The target is the large ribosomal RNA subunit accumulation protein YceD from Salinisphaera.

Target sequence: MSSGQQLTRQIDYRRRALDKANLGGHLTLSALPRTKEVVVADSGVPVKVSLQLDEDVQRRVVLTGRVQTTLMLACQLCLQPTEETMDVGVAGIVVASDEAAAAVPREWEPILTDGDMLDVHALIDDELLLALPMTVQCDRPECRAAYDTEQQAPEETPAEKKPNPFAALKSLKSDDDASR

Starting minibinder: VSLSQVEEQIEYNTKQFSLRKEVLKEKMKTSKKNSKKIKKRVKKFLKEKKEFMKIMKKLMKKAKKKKKKKKKKKKQ

Folding the sequences together gives this model.
């Protein structure tokens, strides 16, 4: 039943870890103000969240999870909105002091809290921001055609331009899609 | 793409860079630079910023050539 509800902002992470809780729910962009600042429109796709909490052998709270959504970002070529599918893993050890954070193994990321409650909305907001792609390009044919038409051939400075690294990338993408 | 559209794209993405940088700064501080995972995220951020700047440089170059081409056409 909680998977159809908006995920609450504050959770008692110690109790949830003792219970080996699986938490699920969704968020809207209104719950994620920094992510909302960078999208150009609301995709209408809720932010689906699943989190698991457990304890390690030192009784530290281990949080793992997954965040899935679609964000509308600006295309770097035509500036029109384009959809970016997000599927982000979350992992960290929840700690309540700087001293405990410094003791977290180097393979893990500390999630510092101030008290008994973890702000899940802020955590998800952080993770989505860090996962944003920096090269956002849409699939619109008119967008690609417009930039290809304006793209200058390097014949004024024709250094060794015979190799085309883009061709290697395109063939890699089509390796599994060889429709035979 | 016009020069003003490129400038708008830079401004838009600079806001995004600033927000991500602040998150990474706090994570580095919290882990006291010990977390291998956070260091990897910082390296990825810097690489992506570099790639974005390369794309914007190309688009500014094309926008300047488009302006020159329009000037040449008008002189006929």
């Amino acid at each position: 039943m909680s998977s159809g509800q908006q995920l609450t902002r504050q959770i008692d992470y110690r109790r949830r870890a003792l219970d080996k809780a699986n938490l699920g729910g969704h968020l809207t962009l209104s719950a994620l103000p920094r992510t909302k600042e960078v999208v150009v429109a609301d995709s209408g796709v809720p932010v689906k969240v699943s989190l698991q909490l457990d304890e390690d052998v030192q009784r530290r709270v281990v949080l793992t999870g997954r965040v899935q959504t679609t964000l509308m970002l600006a295309c770097q070529l035509c500036l029109q909105p384009t959809e970016e599918t997000m599927d982000v893993g979350v992992a960290g050890i929840v700690v309540a002091s700087d001293e405990a954070a410094a003791a977290v193994p180097r393979e893990w990321e500390p999630i510092l809290t101030d008290g008994d409650m973890l702000d899940v909305h802020a955590l998800i907001d952080d993770e989505l921001l860090l996962a944003l792609p920096m090269t956002v390009q849409c699939d619109r044919p008119e967008c690609r055609a417009a930039y290809d038409t304006e793209q200058q051939a390097p014949e004024e400075t024709p250094a060794e331009k015979k190799p085309n690294p883009f061709a290697a990338l395109k063939s890699l993408k089509s390796d599994d899609d060889a429709s035979r | 793409v016009s020069l003003s559209q490129v400038e708008e794209q830079i401004e838009y993405n600079t806001k995004q860079f600033s927000l991500r940088k602040e998150v990474l700064k706090e994570k580095m501080k919290t882990s006291k630079k010990n977390s291998k995972k956070i260091k990897k995220r910082v390296k990825k951020f810097l690489k992506e910023k570099k790639e974005f700047m390369k794309i914007m440089k190309k688009l500014m170059k094309k926008a300047k050539k488009k302006k020159k081409k329009k000037k040449k056409k008008k002189k006929q």

Every structure and outcome here is computed, so the verdicts reflect predictions and not measured affinities.

## Candidate 1

Problem: In the starting design, our first incumbent, Gln9 hydrogen-bonds to the target's Cys75 backbone and touches Gln76 and Leu79. Binder Ile38 meets target Glu109. Will Gln9→Glu + Ile38→Tyr + Lys62→His + Lys65→Ser let the binder engage more strongly?

Solution: No, much less strongly, the prediction says. Glu9 loses the hydrogen bond and sits against target Leu77 and Leu79, while Tyr38 hardly reaches Glu109. A charge beside leucines may be costly, though four changes share the blame.

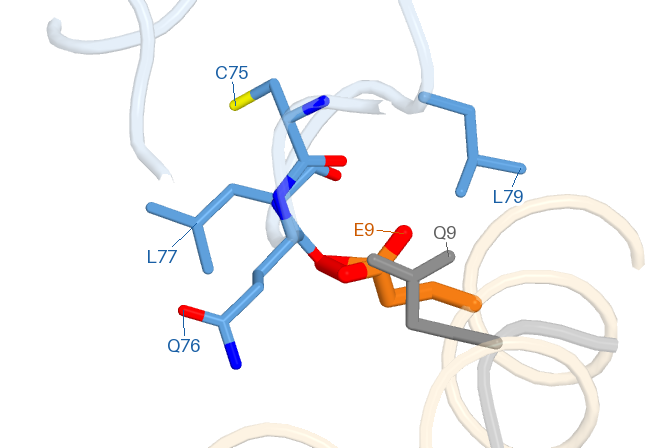
Gln9→Glu near target Cys75, Gln76, Leu77 and Leu79, with the old side chain gray, the new one orange and the target blue. In every panel, a dashed line is a polar contact in that particular model; a bond that most other predictions lack is treated as absent in the text.

## Candidate 2

Problem: Binder Arg20 hydrogen-bonds to the backbone of target Leu130 and Leu132, and binder Phe52 rests on Gln76. Does Val1→Met + Arg20→Phe + Phe52→Asn + Lys65→Gln reduce binding?

Solution: No, predicted binding holds, and the incumbent stays. Phe20 gives up the hydrogen bonds but lies against target Leu130 and Met134, and Met1 finds Leu79. Hydrophobic contact may offset the losses.

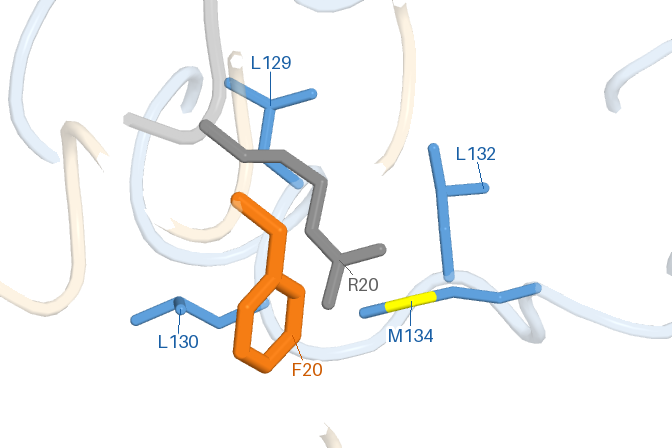
Arg20→Phe beside target Leu129, Leu130, Leu132 and Met134.

## Candidate 3

Problem: Leu19, in the binder's first helix, nestles against target Arg34 and Leu129, while binder Met56 grazes Gln76. Does Leu19→Ala + Met56→Arg loosen the binder's hold?

Solution: Yes, the modelled hold is reduced. Ala19 keeps only Leu129, and Arg56 touches target Arg180. Alanine is probably too short to span the patch leucine covered.

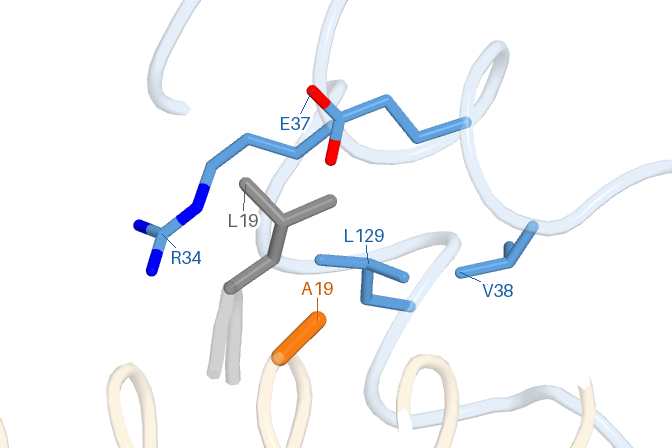
Leu19→Ala with target Arg34, Glu37, Val38 and Leu129.

## Candidate 4

Problem: Binder Lys27 forms a salt bridge with target Glu109 and leans on Leu130, and binder Ser31 touches Pro110. Is Phe17→Leu + Lys27→Gly + Ser31→Asn + Phe52→Ile a neutral set of changes?

Solution: No, it is predicted to be very detrimental. Ile52 adds target Met134 and Thr135, but Gly27 has no lasting contact and Asn31 drifts from Pro110. Glycine is a likely culprit, since it removes the salt bridge and tends to destabilize helices.

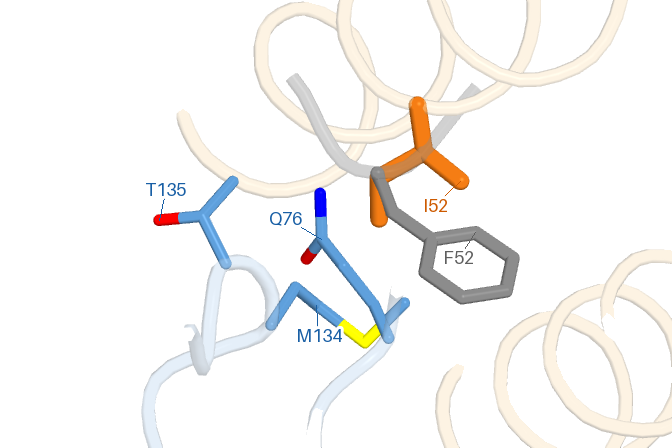
Phe52→Ile next to target Gln76, Met134 and Thr135.

## Candidate 5

Problem: In the binder's second helix, Lys36 contacts target Arg106, Arg41 pairs with Glu109 and Glu127, and Ile55 touches Thr135. Does Asn34→Gln + Lys36→Asp + Arg41→Asn + Ile55→Thr weaken the interaction?

Solution: Yes, the computed interaction weakens. Asp36 gains a salt bridge to Arg106, but Asn41 loses both of its own and Thr55 leaves Thr135. Uncovering the target's acidic pair plausibly outweighs the gain.

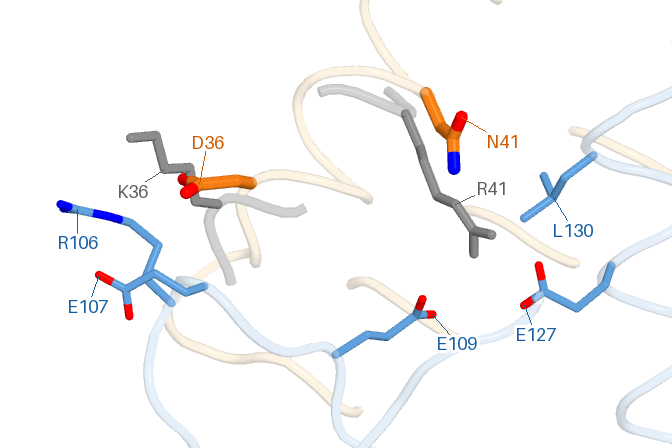
Lys36→Asp + Arg41→Asn among target Arg106, Glu109, Glu127 and Leu130.

## Candidate 6

Problem: Ser35, in the loop between the binder's helices, hydrogen-bonds to the target's Trp108 backbone. Will Ser35→Phe + Ile55→Leu, which also alters the Thr135 contact, strengthen engagement?

Solution: No, predicted engagement is far weaker. Phe35 finds no stable partner, and binder Lys36 and Lys37 lose their hydrogen bonds to the target's backbone. Leu55 trades Thr135 for Gln76. The loop may need a side chain that can hydrogen-bond.

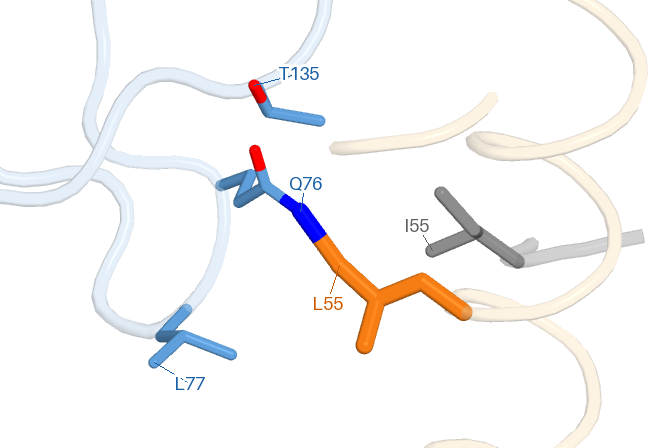
Ile55→Leu near target Gln76, Leu77 and Thr135.

## Candidate 7

Problem: Binder Lys27 pairs with target Glu109, and binder Glu48 lies against Met134. Does Lys27→Glu + Glu48→Ala reduce binding?

Solution: Yes, predicted binding drops sharply, and the binder docks differently. Ala48 still touches Met134, but Glu27 puts a negative charge next to Glu109. Repulsion is the likely cause, and both replacements of Lys27 so far suggest that its positive charge matters.

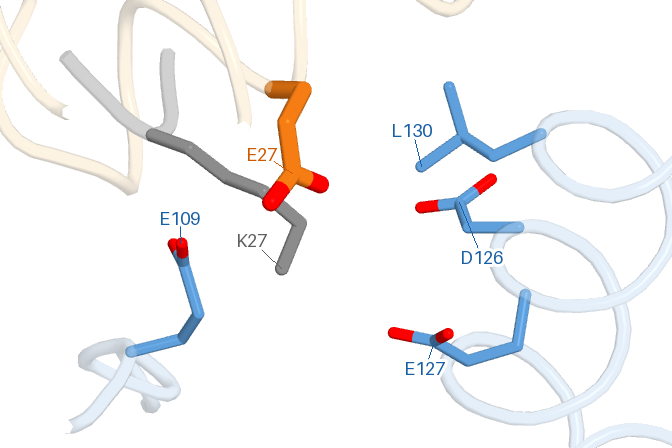
Lys27→Glu facing target Glu109, Asp126, Glu127 and Leu130.

## Candidate 8

Problem: Binder Tyr12 covers target Val38, Val40 and Ala74, and binder Ser35 bonds to Trp108. Does Tyr12→Ala + Ser35→Arg + Glu48→Asp + Lys62→Phe loosen the hold?

Solution: No, the modelled hold is about the same, so the incumbent remains. Ala12 loses the tyrosine's contacts, but Arg35 hydrogen-bonds to the backbone of target Ala101, Val104, Pro105 and Trp108. These effects may cancel. Position 35 apparently has room for a large side chain if it donates hydrogen bonds.

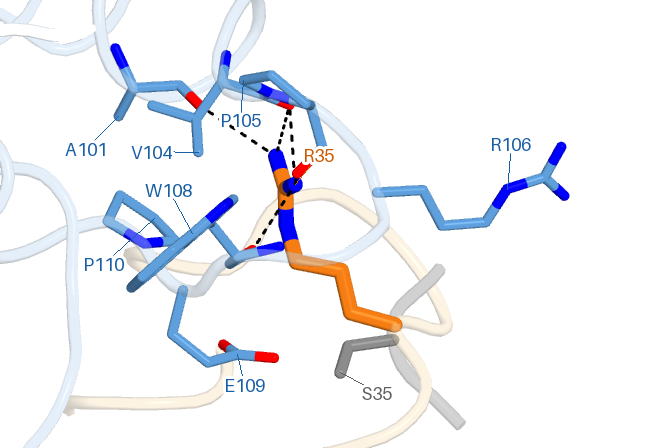
Ser35→Arg with target Ala101, Val104, Pro105 and Trp108.

## Candidate 9

Problem: Binder Thr30 sits on target Pro110 and Leu112, and binder Lys62 only brushes the helix around Glu150. Is Thr30→Met + Glu48→Asp + Lys62→Tyr + Lys65→Leu neutral?

Solution: Yes, it is predicted to be neutral and is not kept. Met30 touches the same two residues, Asp48 stays on target Met134, and Tyr62 meets Glu150. The extra hydrophobic bulk seems to find little new to cover.

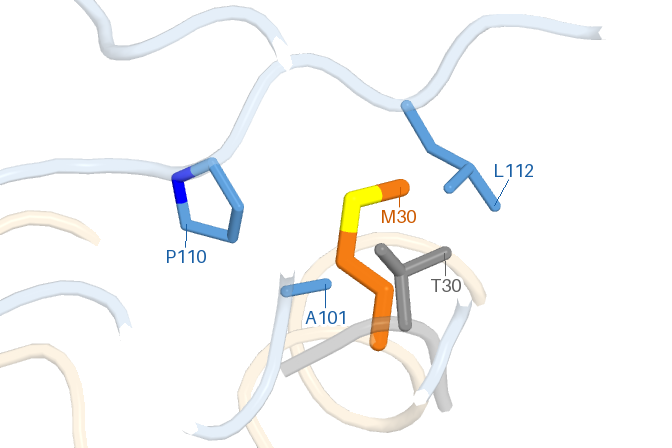
Thr30→Met beside target Ala101, Pro110 and Leu112.

## Candidate 10

Problem: Binder Lys15 hydrogen-bonds to the target's Glu37 backbone, and binder Leu24 rests on Leu130. Does Lys15→Arg + Leu24→Ala weaken the interaction?

Solution: Yes, it weakens the predicted interaction. Arg15 forms a salt bridge with Glu37, but Ala24 scarcely reaches Leu130, and binder Val23 slips off it too. Exposing that leucine probably costs more than the bridge returns.

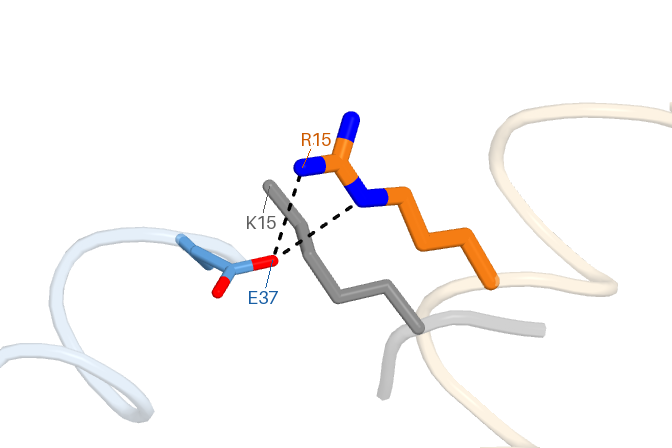
Lys15→Arg next to target Glu37.

## Candidate 11

Problem: Binder Asn13 skims target Met134, and binder Glu48 lies against it. Will Asn13→Tyr + Glu48→Gln let the binder engage more strongly?

Solution: Yes, more strongly in the prediction, and this becomes the incumbent. Tyr13 hydrogen-bonds to the target's Ala74 backbone and contacts Gln76. Gln48 bonds to the backbone of Leu132 and Pro133, where its amide can donate hydrogen bonds that a carboxylate cannot. Either change, or both, could be responsible.

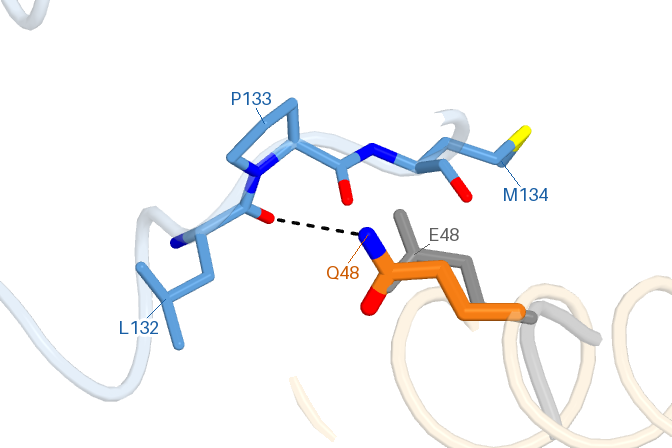
Glu48→Gln with target Leu132, Pro133 and Met134.

## Candidate 12

Problem: Binder Asn34 now touches target Arg106, while binder Arg41 bridges Glu109 and Glu127 and contacts Leu130. Does Asn34→Leu + Arg41→Lys reduce binding?

Solution: Yes, predicted binding falls. Lys41 keeps both salt bridges but loses Leu130. Leu34 pulls away from Arg106, and binder Ser35 loses its bond to Trp108. The disturbed loop may matter as much as the swap at 41.

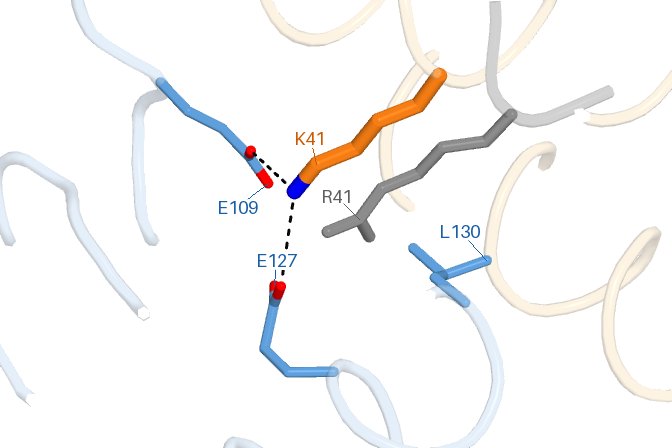
Arg41→Lys among target Glu109, Glu127 and Leu130.

## Candidate 13

Problem: In the incumbent, Gln9 hydrogen-bonds to the backbone of target Cys75 and Gln76, Tyr12 to Val38 and Ala74, and Arg20 to Leu129. Binder Asn34 meets Arg106. Does Gln9→Thr + Tyr12→Gln + Arg20→Lys + Asn34→Arg loosen the hold?

Solution: No, the modelled hold becomes firmer, and all four changes carry forward. Lys20 bonds to the backbone of target Leu129, Leu130 and Leu132, and binder Arg34 to that of Ala102 and Val104. Thr9 retains only Leu79, and Gln12 only Val40. Positive side chains suit exposed backbone carbonyls, which may explain the net gain.

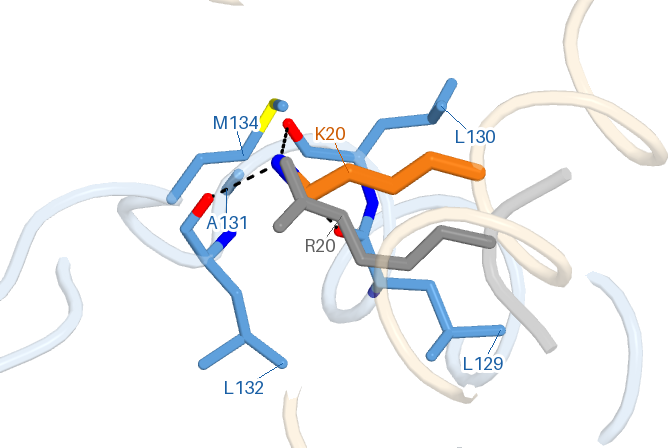
Arg20→Lys beside target Leu129, Leu130, Leu132 and Met134.

## Candidate 14

Problem: Binder Val1 touches target Leu79, Gln12 touches Val40, and Ser31 touches Pro110. Is Val1→Thr + Gln12→Met + Ser31→Tyr + Lys65→Met neutral?

Solution: No, the prediction is far worse. Tyr31 adds target Ala101 and Val104, but binder Arg34 loses its bond to Val104 and Thr30 leaves Pro110. Binder Thr1 and Val6 also retreat from Leu79. The tyrosine may crowd out its neighbors.

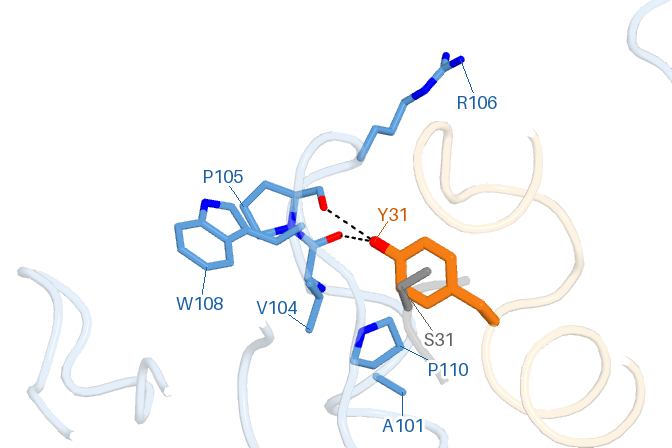
Ser31→Tyr with target Ala101, Val104 and Pro110.

## Candidate 15

Problem: Binder Thr9 rests on target Leu79, and binder Leu19 on target Arg34 and Leu129. The binder's Lys32 and Gln76 make little or no contact. Does Thr9→Asp + Leu19→Glu + Lys32→Tyr + Gln76→Tyr weaken the interaction?

Solution: Yes, the computed interaction weakens greatly. Glu19 pairs with target Arg34 but also sits near Glu37, Val38 and Leu129. Asp9 stays on Leu79 as binder Val1 and Val6 leave it, and neither tyrosine engages. Both acids probably suffer in these largely hydrophobic surroundings.

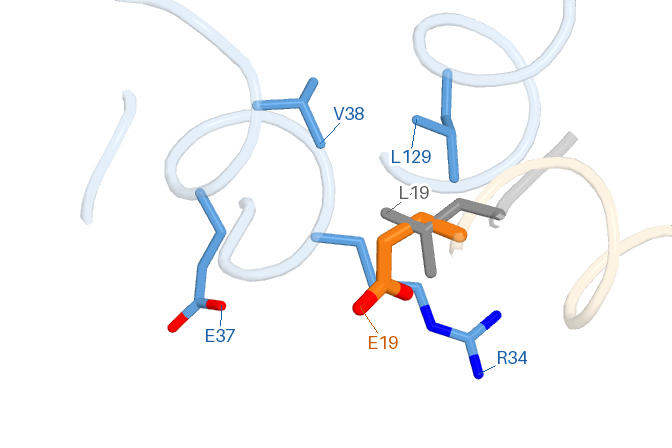
Leu19→Glu among target Arg34, Glu37, Val38 and Leu129.

## What the target wants

The best design is candidate 13, predicted to bind far better than the start. It carries Gln9→Thr + Tyr12→Gln + Asn13→Tyr + Arg20→Lys + Asn34→Arg + Glu48→Gln.

Final sequence: VSLSQVEETIEQYTKQFSLKKEVLKEKMKTSKKRSKKIKKRVKKFLKQKKEFMKIMKKLMKKAKKKKKKKKKKKKQ

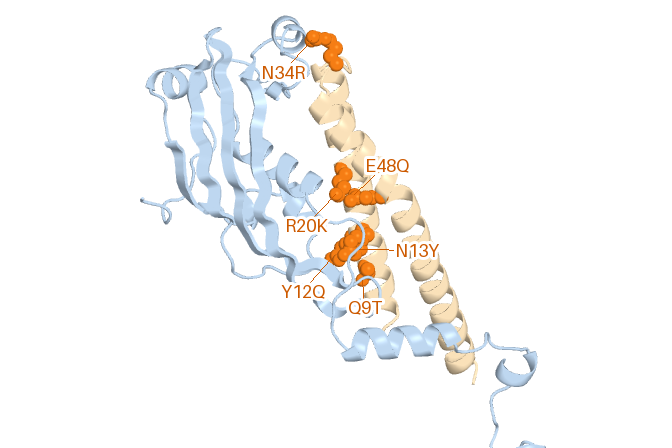
The final complex, with the target pale blue, the binder pale orange and the changed side chains as orange spheres.

Changes always came in groups, so each preference is an inference. The predictions favor hydrophobic cover from binder Leu19, Val23 and Leu24 over target Leu129 and Leu130, with Val1, Val6 and an uncharged residue 9 around Leu79. They also favor positive charge from binder Lys27 and Arg41 facing target Glu109 and Glu127.

Exposed target backbone appears to reward hydrogen-bond donors, here binder Tyr13, Lys20, Arg34 and Ser35. Gln48 arrived with an improvement, but its hydrogen bonds do not persist in the final model.

On the binder, the predictions argue against acids at 9, 19 and 27, alanine at 19 or 24, larger residues at 31, and hydrophobic residues at 34 or 35. A new salt bridge is unlikely to be worth giving up these contacts.